# Designing a minibinder for a Bradyrhizobium core-binding domain protein

An aspartate sits in a loop with two more close behind it, forming a cluster of negative charge. Beside it, valines and a proline offer a nonpolar surface edged with glutamates. This is the site on our target, a core-binding (CB) domain-containing protein from Bradyrhizobium.

Target sequence: MAGRLKPLDVERQTKPGKYADGDGLYLIITGPTSKSWSYRYWKDGKERWHGLGSLKEVSLKDARLARDAARLRVKGDRSTAGVDIVQERRKAREESKAIEAKVGLPTFEECAEVYIRTNWSTWSVKHRDQWPSSLKRYAYPTIGKLTIPEIKPSHMYDLLKPIWVEKRETANRVRGRIETIIAKNVDIDDPDFRNPAELTRQLREKLPKRPKRMMMLKLQ

The binder is a helical miniprotein of 87 residues that meets the target mainly through its second helix.

Starting design: GLSPSQRLTRAHQATDKFLQAAVKRLRRRLDESSDSDEREAIREAIREVRAARRILRIIYILAMLELGSGGSGSASSLADLLAALLR

In silico complex, binder last:
């Protein structure tokens, strides 16, 4: 008998537990403001729990609709075989990892080549000259053969150090171009991501300081 | 007319923007969630979308390189992988 939960009970209940509505729908409470919906089902002899969302975003009515949709996916119909929703998510992750391992990661030079070609038609003559030549001269010897995840701040120090004082403007442009290419080839919305080409205080402190033209000590 | 590489780039950018928006929506849901099971399910979904974005980007780079080189035996294999991912 589906529909065992009443809206008032959903609102009022604060005791931790799993509260059945029927047909596999459960309200899961872990704290007074921690309430969520899950769909419990069996597929191929295995018990699964598929999350349907928080009570804050998903009402009892919407949870019942989502349960019905998930139940149809698990059960299948005349033209579509049923699926184990949880297992399909796991398989998709495993397939993505297997494809990545099989294909191999592109190098920085390969990523840069694609970036340059992608932007070529919108670039000025100056940009079309400077992007390939500066990267070839100043970046590729150090990082060209590395994959993006292999690039560390120490590589940035190594490639910037020789030009940081005498070619400061060139050094800043090269650093910025590397930073841009890396950013286009990572998930920059990942809160744990730190661009190794970012000009941090640490990197700035390690790089050679510009000798002041009056730093030469004059005997008084 | 767009060249084949331009069409591939536009398709990749559109797909990546869609997946990026999906990650942003999931992060808002995560920020609003206090349930530990729900939070973990959302984190798992984010990891799945990130993995898909990473693979899509890798295949895009390799497909673009093959278009630029005029094609070799490995281009067929990469095109098959890209077609599977974009379906």
């Amino acid at each position: 008998m589906a529909g065992r939960l009443k809206p008032l009970d959903v609102e009022r209940q604060t005791k931790p537990g799993k509260y059945a509505d029927g047909d596999g729908l459960y309200l899961i409470i872990t704290g007074p403001t921690s309430k969520s919906w899950s769909y419990r089902y069996w597929k191929d002899g295995k018990e699964r729990w598929h999350g349907l969302g928080s009570l804050k975003e998903v009402s009892l009515k919407d949870a019942r609709l989502a349960r019905d949709a998930a139940r149809l996916r698990v059960k299948g119909d005349r033209s579509t075989a049923g699926v184990d929703i949880v297992q399909e998510r796991r398989k998709a992750r495993e397939e993505s990892k297997a494809i990545e391992a099989k294909v191999g990661l592109p190098t920085f030079e390969e990523c840069a080549e694609v970036y340059i070609r992608t932007n070529w038609s919108t670039w000025s003559v100056k940009h079309r000259d400077q992007w390939p030549s500066s990267l070839k001269r100043y970046a590729y010897p150090t990082i060209g053969k590395l994959t993006i995840p292999e690039i560390k701040p120490s590589h940035m120090y190594d490639l910037l150090k020789p030009i940081w004082v005498e070619k400061r403007e060139t050094a800043n442009r090269v650093r910025g171009r590397i930073e841009t290419i890396i950013a286009k080839n990572v998930d920059i919305d990942d809160p744990d991501f730190r661009n190794p080409a970012e000009l941090t205080r640490q990197l700035r402190e390690k790089l050679p300081k510009r000798p002041k033209r009056m730093m030469m000590l004059k005997l008084q | 007319g767009l060249s084949p590489s331009q069409r591939l780039t536009r398709a990749h950018q559109a797909t990546d923007k869609f997946l990026q928006a999906a990650v942003k929506r999931l992060r808002r849901r995560l920020d609003e969630s206090s349930d530990s099971d729900e939070r973990e399910a959302i984190r798992e979904a984010i990891r799945e979308v990130r993995a898909a974005r990473r693979i899509l980007r890798i295949i895009y780079i390799l497909a673009m390189l093959e278009l630029g080189s005029g094609g070799s035996g490995s281009a067929s294999s990469l095109a098959d992988l890209l077609a599977a991912l974009l379906r």

Each variant is built on the best design so far and compared with it. All structures and changes in binding are computational predictions, unconfirmed by measurement.

## The middle of helix 2 and the acidic loop

What does E32I + I58W do to the starting design?

Result: It ranks worse and is dropped. Binder I58, in helix 2, rests against target L105 and P106, whereas tryptophan keeps only L105. The binder shifts, and its Y60 loses a hydrogen bond to target T118. Position 32, in helix 1, has no lasting contact either way, so the bulky ring is the likelier cause.

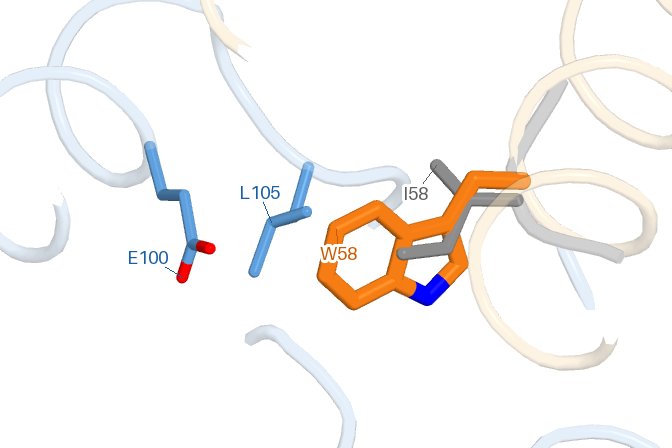
I58W near target E100 and L105, with the old side chain in gray, the new one in orange and target residues in blue. Dashes in these pictures mark polar contacts in a single prediction; only those that persist from model to model count as bonds in the text.

How does R57N + I58A fare?

Result: It is predicted to bind better and becomes the best design so far. Binder R57 leans on target N185, while N57 hydrogen-bonds to it. A58 only grazes target V103 through P106. The bond from binder Y60 to target T118 disappears here too, so it seems dispensable. Pairing amides and trimming bulk may ease the fit, though neither substitution is tested alone.

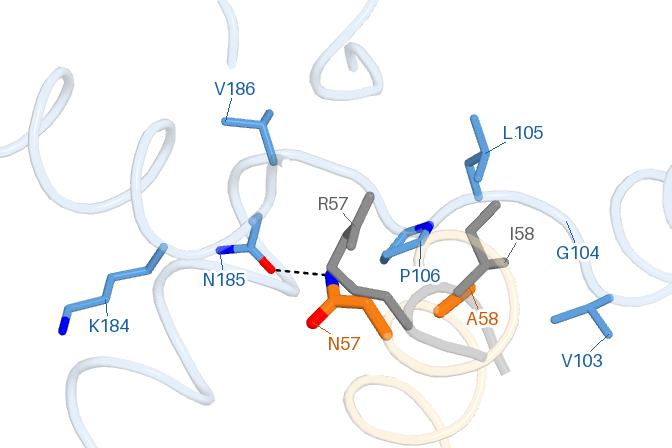
R57N + I58A beside target V103 to P106 and K184 to V186.

What about Q20T + R53E, facing the acidic loop?

Result: The pair is predicted to be severely damaging and is discarded. Binder Q20, in helix 1, hydrogen-bonds to target D189, a link the shorter threonine lacks. R53E replaces a salt bridge to target D187 with a nearby like charge. Both the lost attractions and the new repulsion probably contribute.

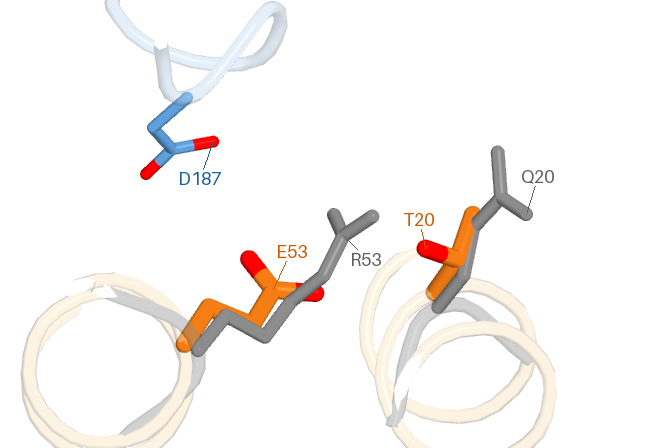
Q20T + R53E with target D187.

## The end of helix 2 and the outer helices

Does L62Q + A84R change the ranking?

Result: It outperforms in silico, and both substitutions are carried forward. Binder L62 skims target V103, G104 and E110, while glutamine brushes only V103. Position 84, in helix 3, has no stable partner before or after. These contacts do not explain the gain.

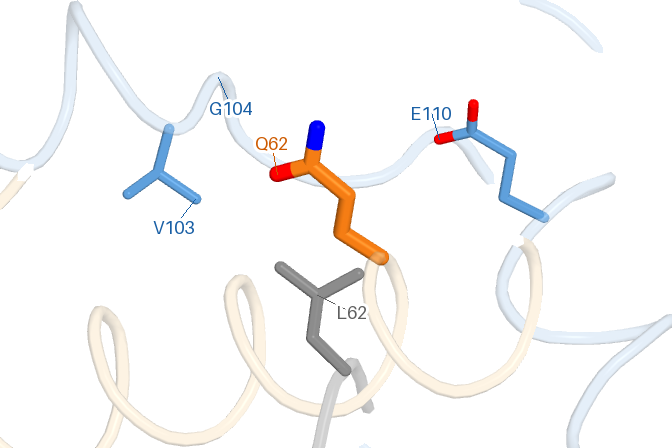
L62Q near target V103, G104 and E110.

What happens with L65I?

Result: It ranks about the same, so leucine stays. Although the pose moves, either side chain lies against target E110, E113 and V114. This spot seems to accept both branching patterns.

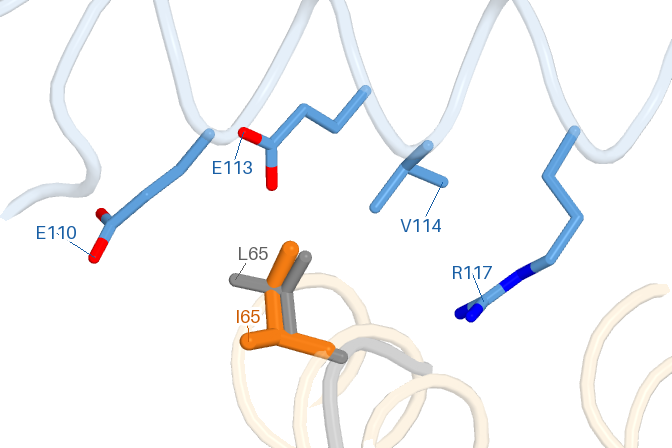
L65I beside target E110, E113, V114 and R117.

Does Q6E, early in helix 1, matter?

Result: It is predicted to be tolerated, but is not kept. The binder repositions, yet neither the amide nor the acid holds a contact with the target, which may be why the charge makes little difference.

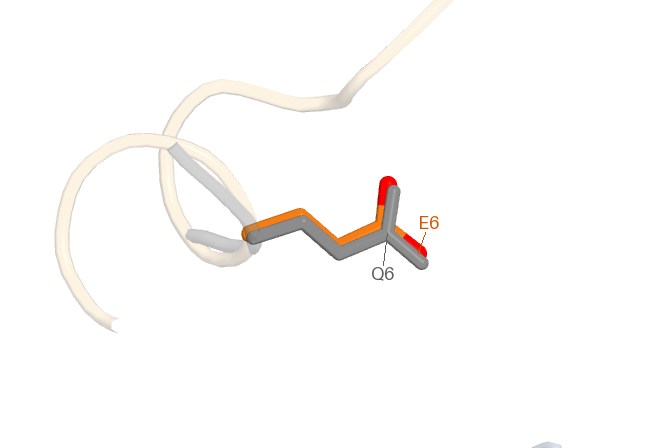
Q6E, with no target residue near enough to show.

How does Y60P + L65Y compare?

Result: It underperforms badly in silico and is rejected. Beforehand, binder Y60 and L65 both touch target V114, with L65 also meeting E110 and E113. The variant cannot be placed reliably, so its contacts are unknown. Proline lacks the backbone hydrogen a helix needs and plausibly disrupts helix 2, while tyrosine at 65 could add crowding.

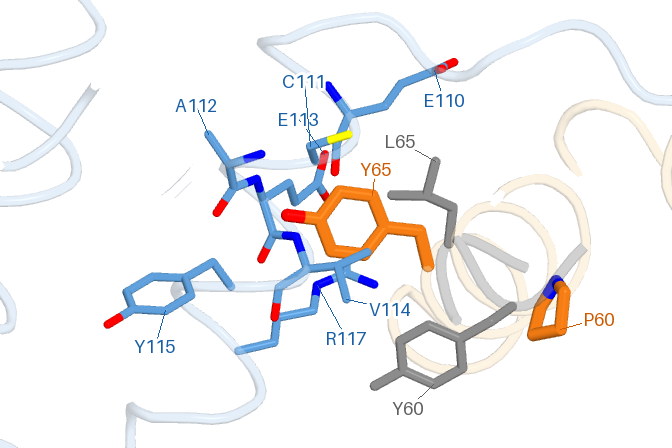
Y60P + L65Y overlaid on the earlier pose, near target E110 to Y115 and R117.

## The charged stretch of helix 2

What comes of A51G + R54M?

Result: Predicted binding is essentially unchanged, and the pair is left behind. Binder R54 gives up its salt bridge to target E100, and methionine settles against target S96, I99 and L105. Position 51 stays marginal. In the shifted pose, binder R47 pairs with target E88, while binder I55 leaves E100. The gains and losses may cancel.

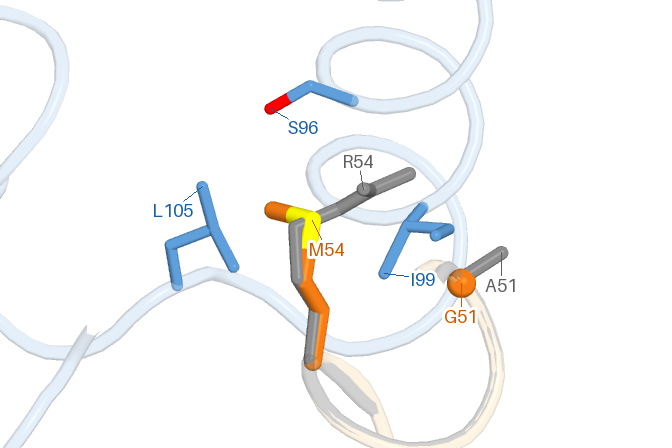
A51G + R54M with target S96, I99 and L105.

And V23L + R50L?

Result: This variant is predicted to bind worse and is set aside. Binder R50 forms salt bridges to target D187 and D190, whereas leucine merely rests on D187. Position 23 grazes D187 in both forms. As the pose moves, binder R27 gains a bridge to D187, but binder Q20 loses its bond to target D189. Removing positive charge at 50 is the likelier culprit.

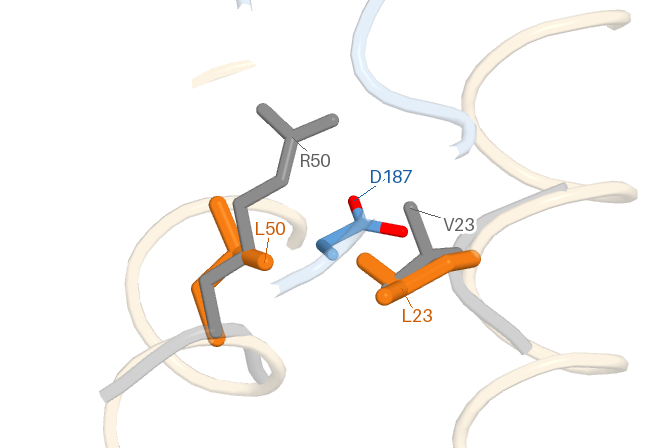
V23L + R50L around target D187.

Where does E44D + Y60H land?

Result: It ranks level with the best design so far, which stays. Binder position 44 lightly touches target R89, and as aspartate also R93. Histidine makes less contact with target V114 than tyrosine does. The altered pose adds hydrogen bonds from binder E48 to target S96 and from the binder's R87 backbone to target K102, perhaps compensating.

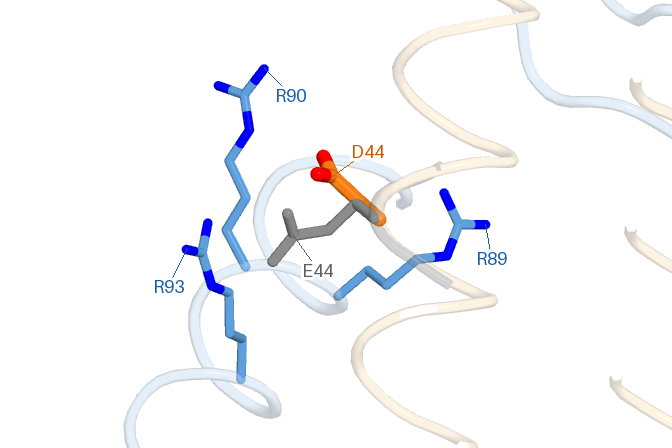
E44D near target R89, R90 and R93.

## Around the start of helix 2

What does D37G do?

Result: It is neutral in silico and is not adopted. Binder D37 only skims target L52, and glycine, in a shifted pose, has no lasting contact. There seems to be little here to lose.

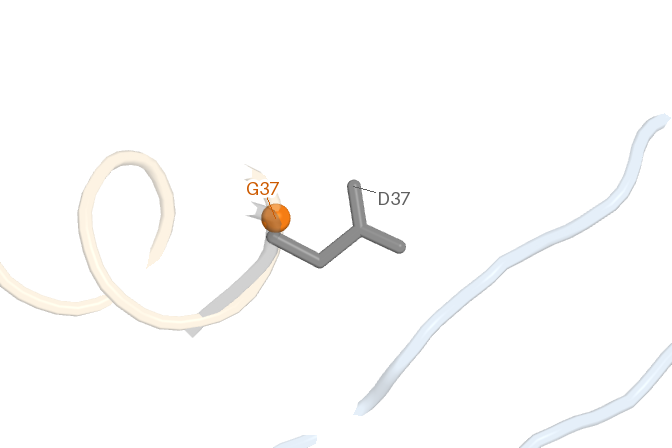
D37G, with no target residue within drawing range.

What if the substitution is paired, as D37G + L86V?

Result: The ranking again barely moves, and neither is kept. The faint touch on target L52 goes, and binder position 86, in helix 3, has no regular partner in either form. Binder R27 trades a hydrogen bond to the target's D189 backbone for contact with P191.

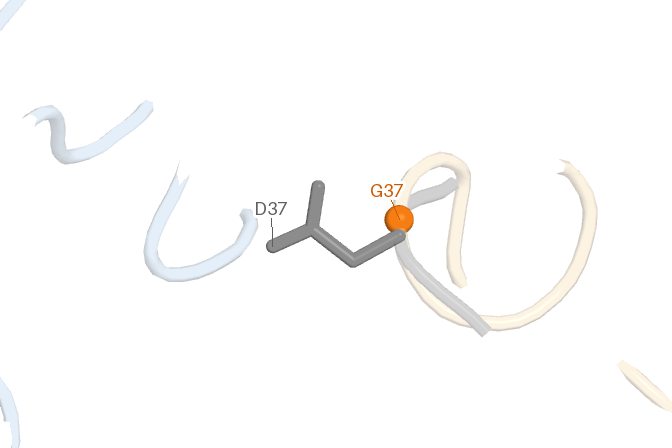
D37G in the paired variant, with no target residue close enough to draw.

Does S36E + E48G make a difference?

Result: The pair is predicted to be tolerated, leaving the best design so far in place. Binder position 36 has no persistent contact as serine or glutamate, and E48G removes only a glancing touch on target A92. Both look peripheral.

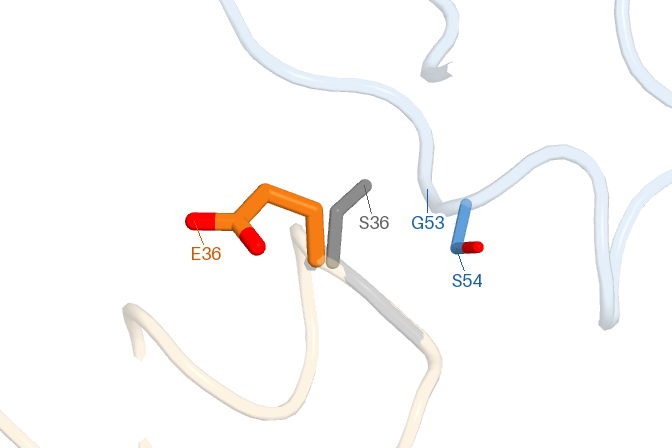
S36E near target G53 and S54.

How does D37V + I59M perform?

Result: It ranks much the same and is not retained. Binder V37 nestles against target A66, replacing the aspartate's brush with L52. Methionine at 59 meets target V103, as isoleucine does. The added nonpolar contact brings no evident net benefit.

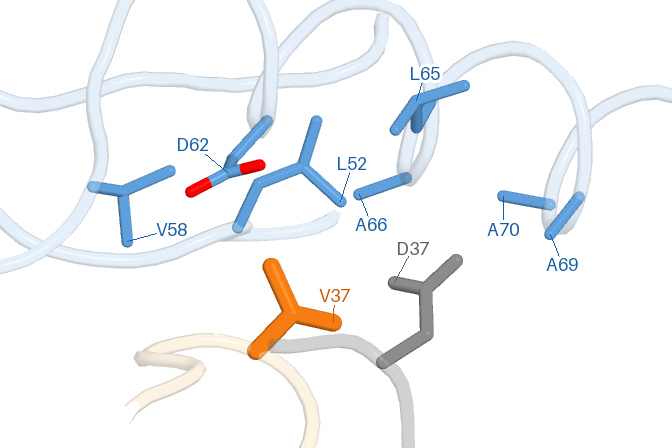
D37V among target residues including L52, L65, A66 and A69.

## The surface around target E110

What is the effect of L67K, in the loop after helix 2?

Result: It is predicted to be advantageous and is carried forward. Leucine has no stable target partner, while lysine forms a salt bridge with target E110. The pose also adjusts, bringing binder E32 against target K56 and adding hydrogen bonds from binder S34 to target T30 and binder E38 to target S36. The gain belongs to this single substitution, probably through both the charge pairing and the repositioning.

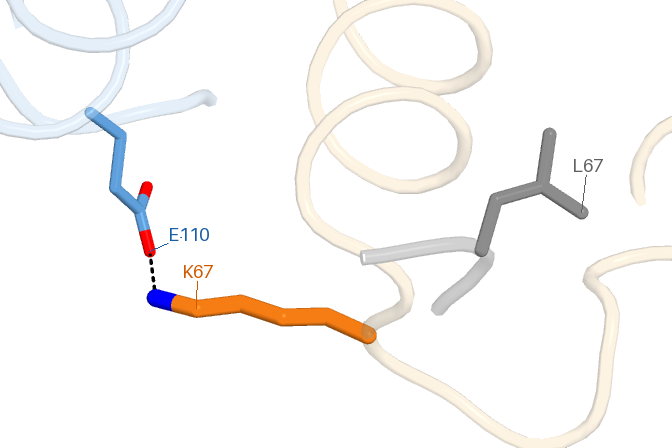
L67K with target E110.

What follows from I61N?

Result: It ranks far worse, so isoleucine remains. Binder I61 sits against target P106, E110 and V114, and with asparagine no dependable pose emerges. A polar amide probably cannot replace the hydrocarbon that covers this largely nonpolar patch.

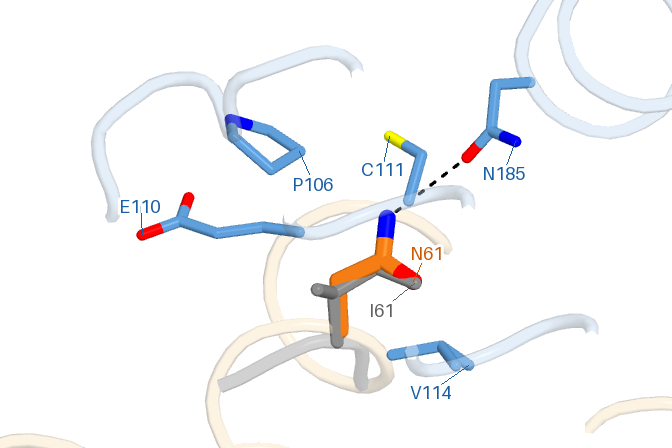
I61N with target P106, E110, C111, V114 and N185.

## The whole interface

The overall best design carries R57N + I58A + L62Q + L67K + A84R. It ranks far better than the start, and its interface is predicted with confidence. In this model, binder Q62 hydrogen-bonds to the backbone of target V103 and binder R84 forms a salt bridge with target E95, contacts absent when those substitutions first appear.

Final design: GLSPSQRLTRAHQATDKFLQAAVKRLRRRLDESSDSDEREAIREAIREVRAARRILNAIYIQAMLEKGSGGSGSASSLADLLARLLR

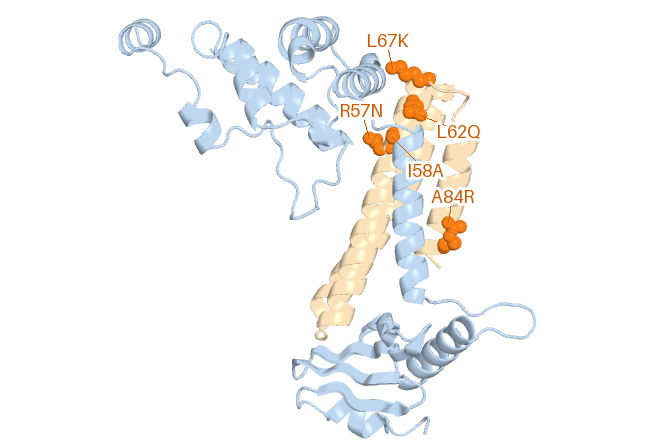
The final complex, with the target in pale blue, the binder in pale orange and side chains that differ from the start as orange spheres.

## What this target wants from a binder

The predictions favor a helix that lays nonpolar side chains on target P106 and V114. Binder I61 has the clearest support, flanked by Y60, M64 and a leucine or isoleucine at 65. Binder I55 and I59 extend that surface to target I99 and V103.

Around it, they favor positive charge facing the target's acids: binder R50 and R53 at the aspartate loop, and K67 at target E110. Binder amides Q20 and N57 supply hydrogen bonds to target D189 and N185, with N57 favored together with a small residue at 58.

The predictions argue against asparagine at 61 and, on the evidence of paired substitutions, against proline at 60, a bulky ring at 58, an acid at 53 or loss of the charge at 50. The substitutions tried at binder positions 6, 36, 37, 48 and 86 make little predicted difference.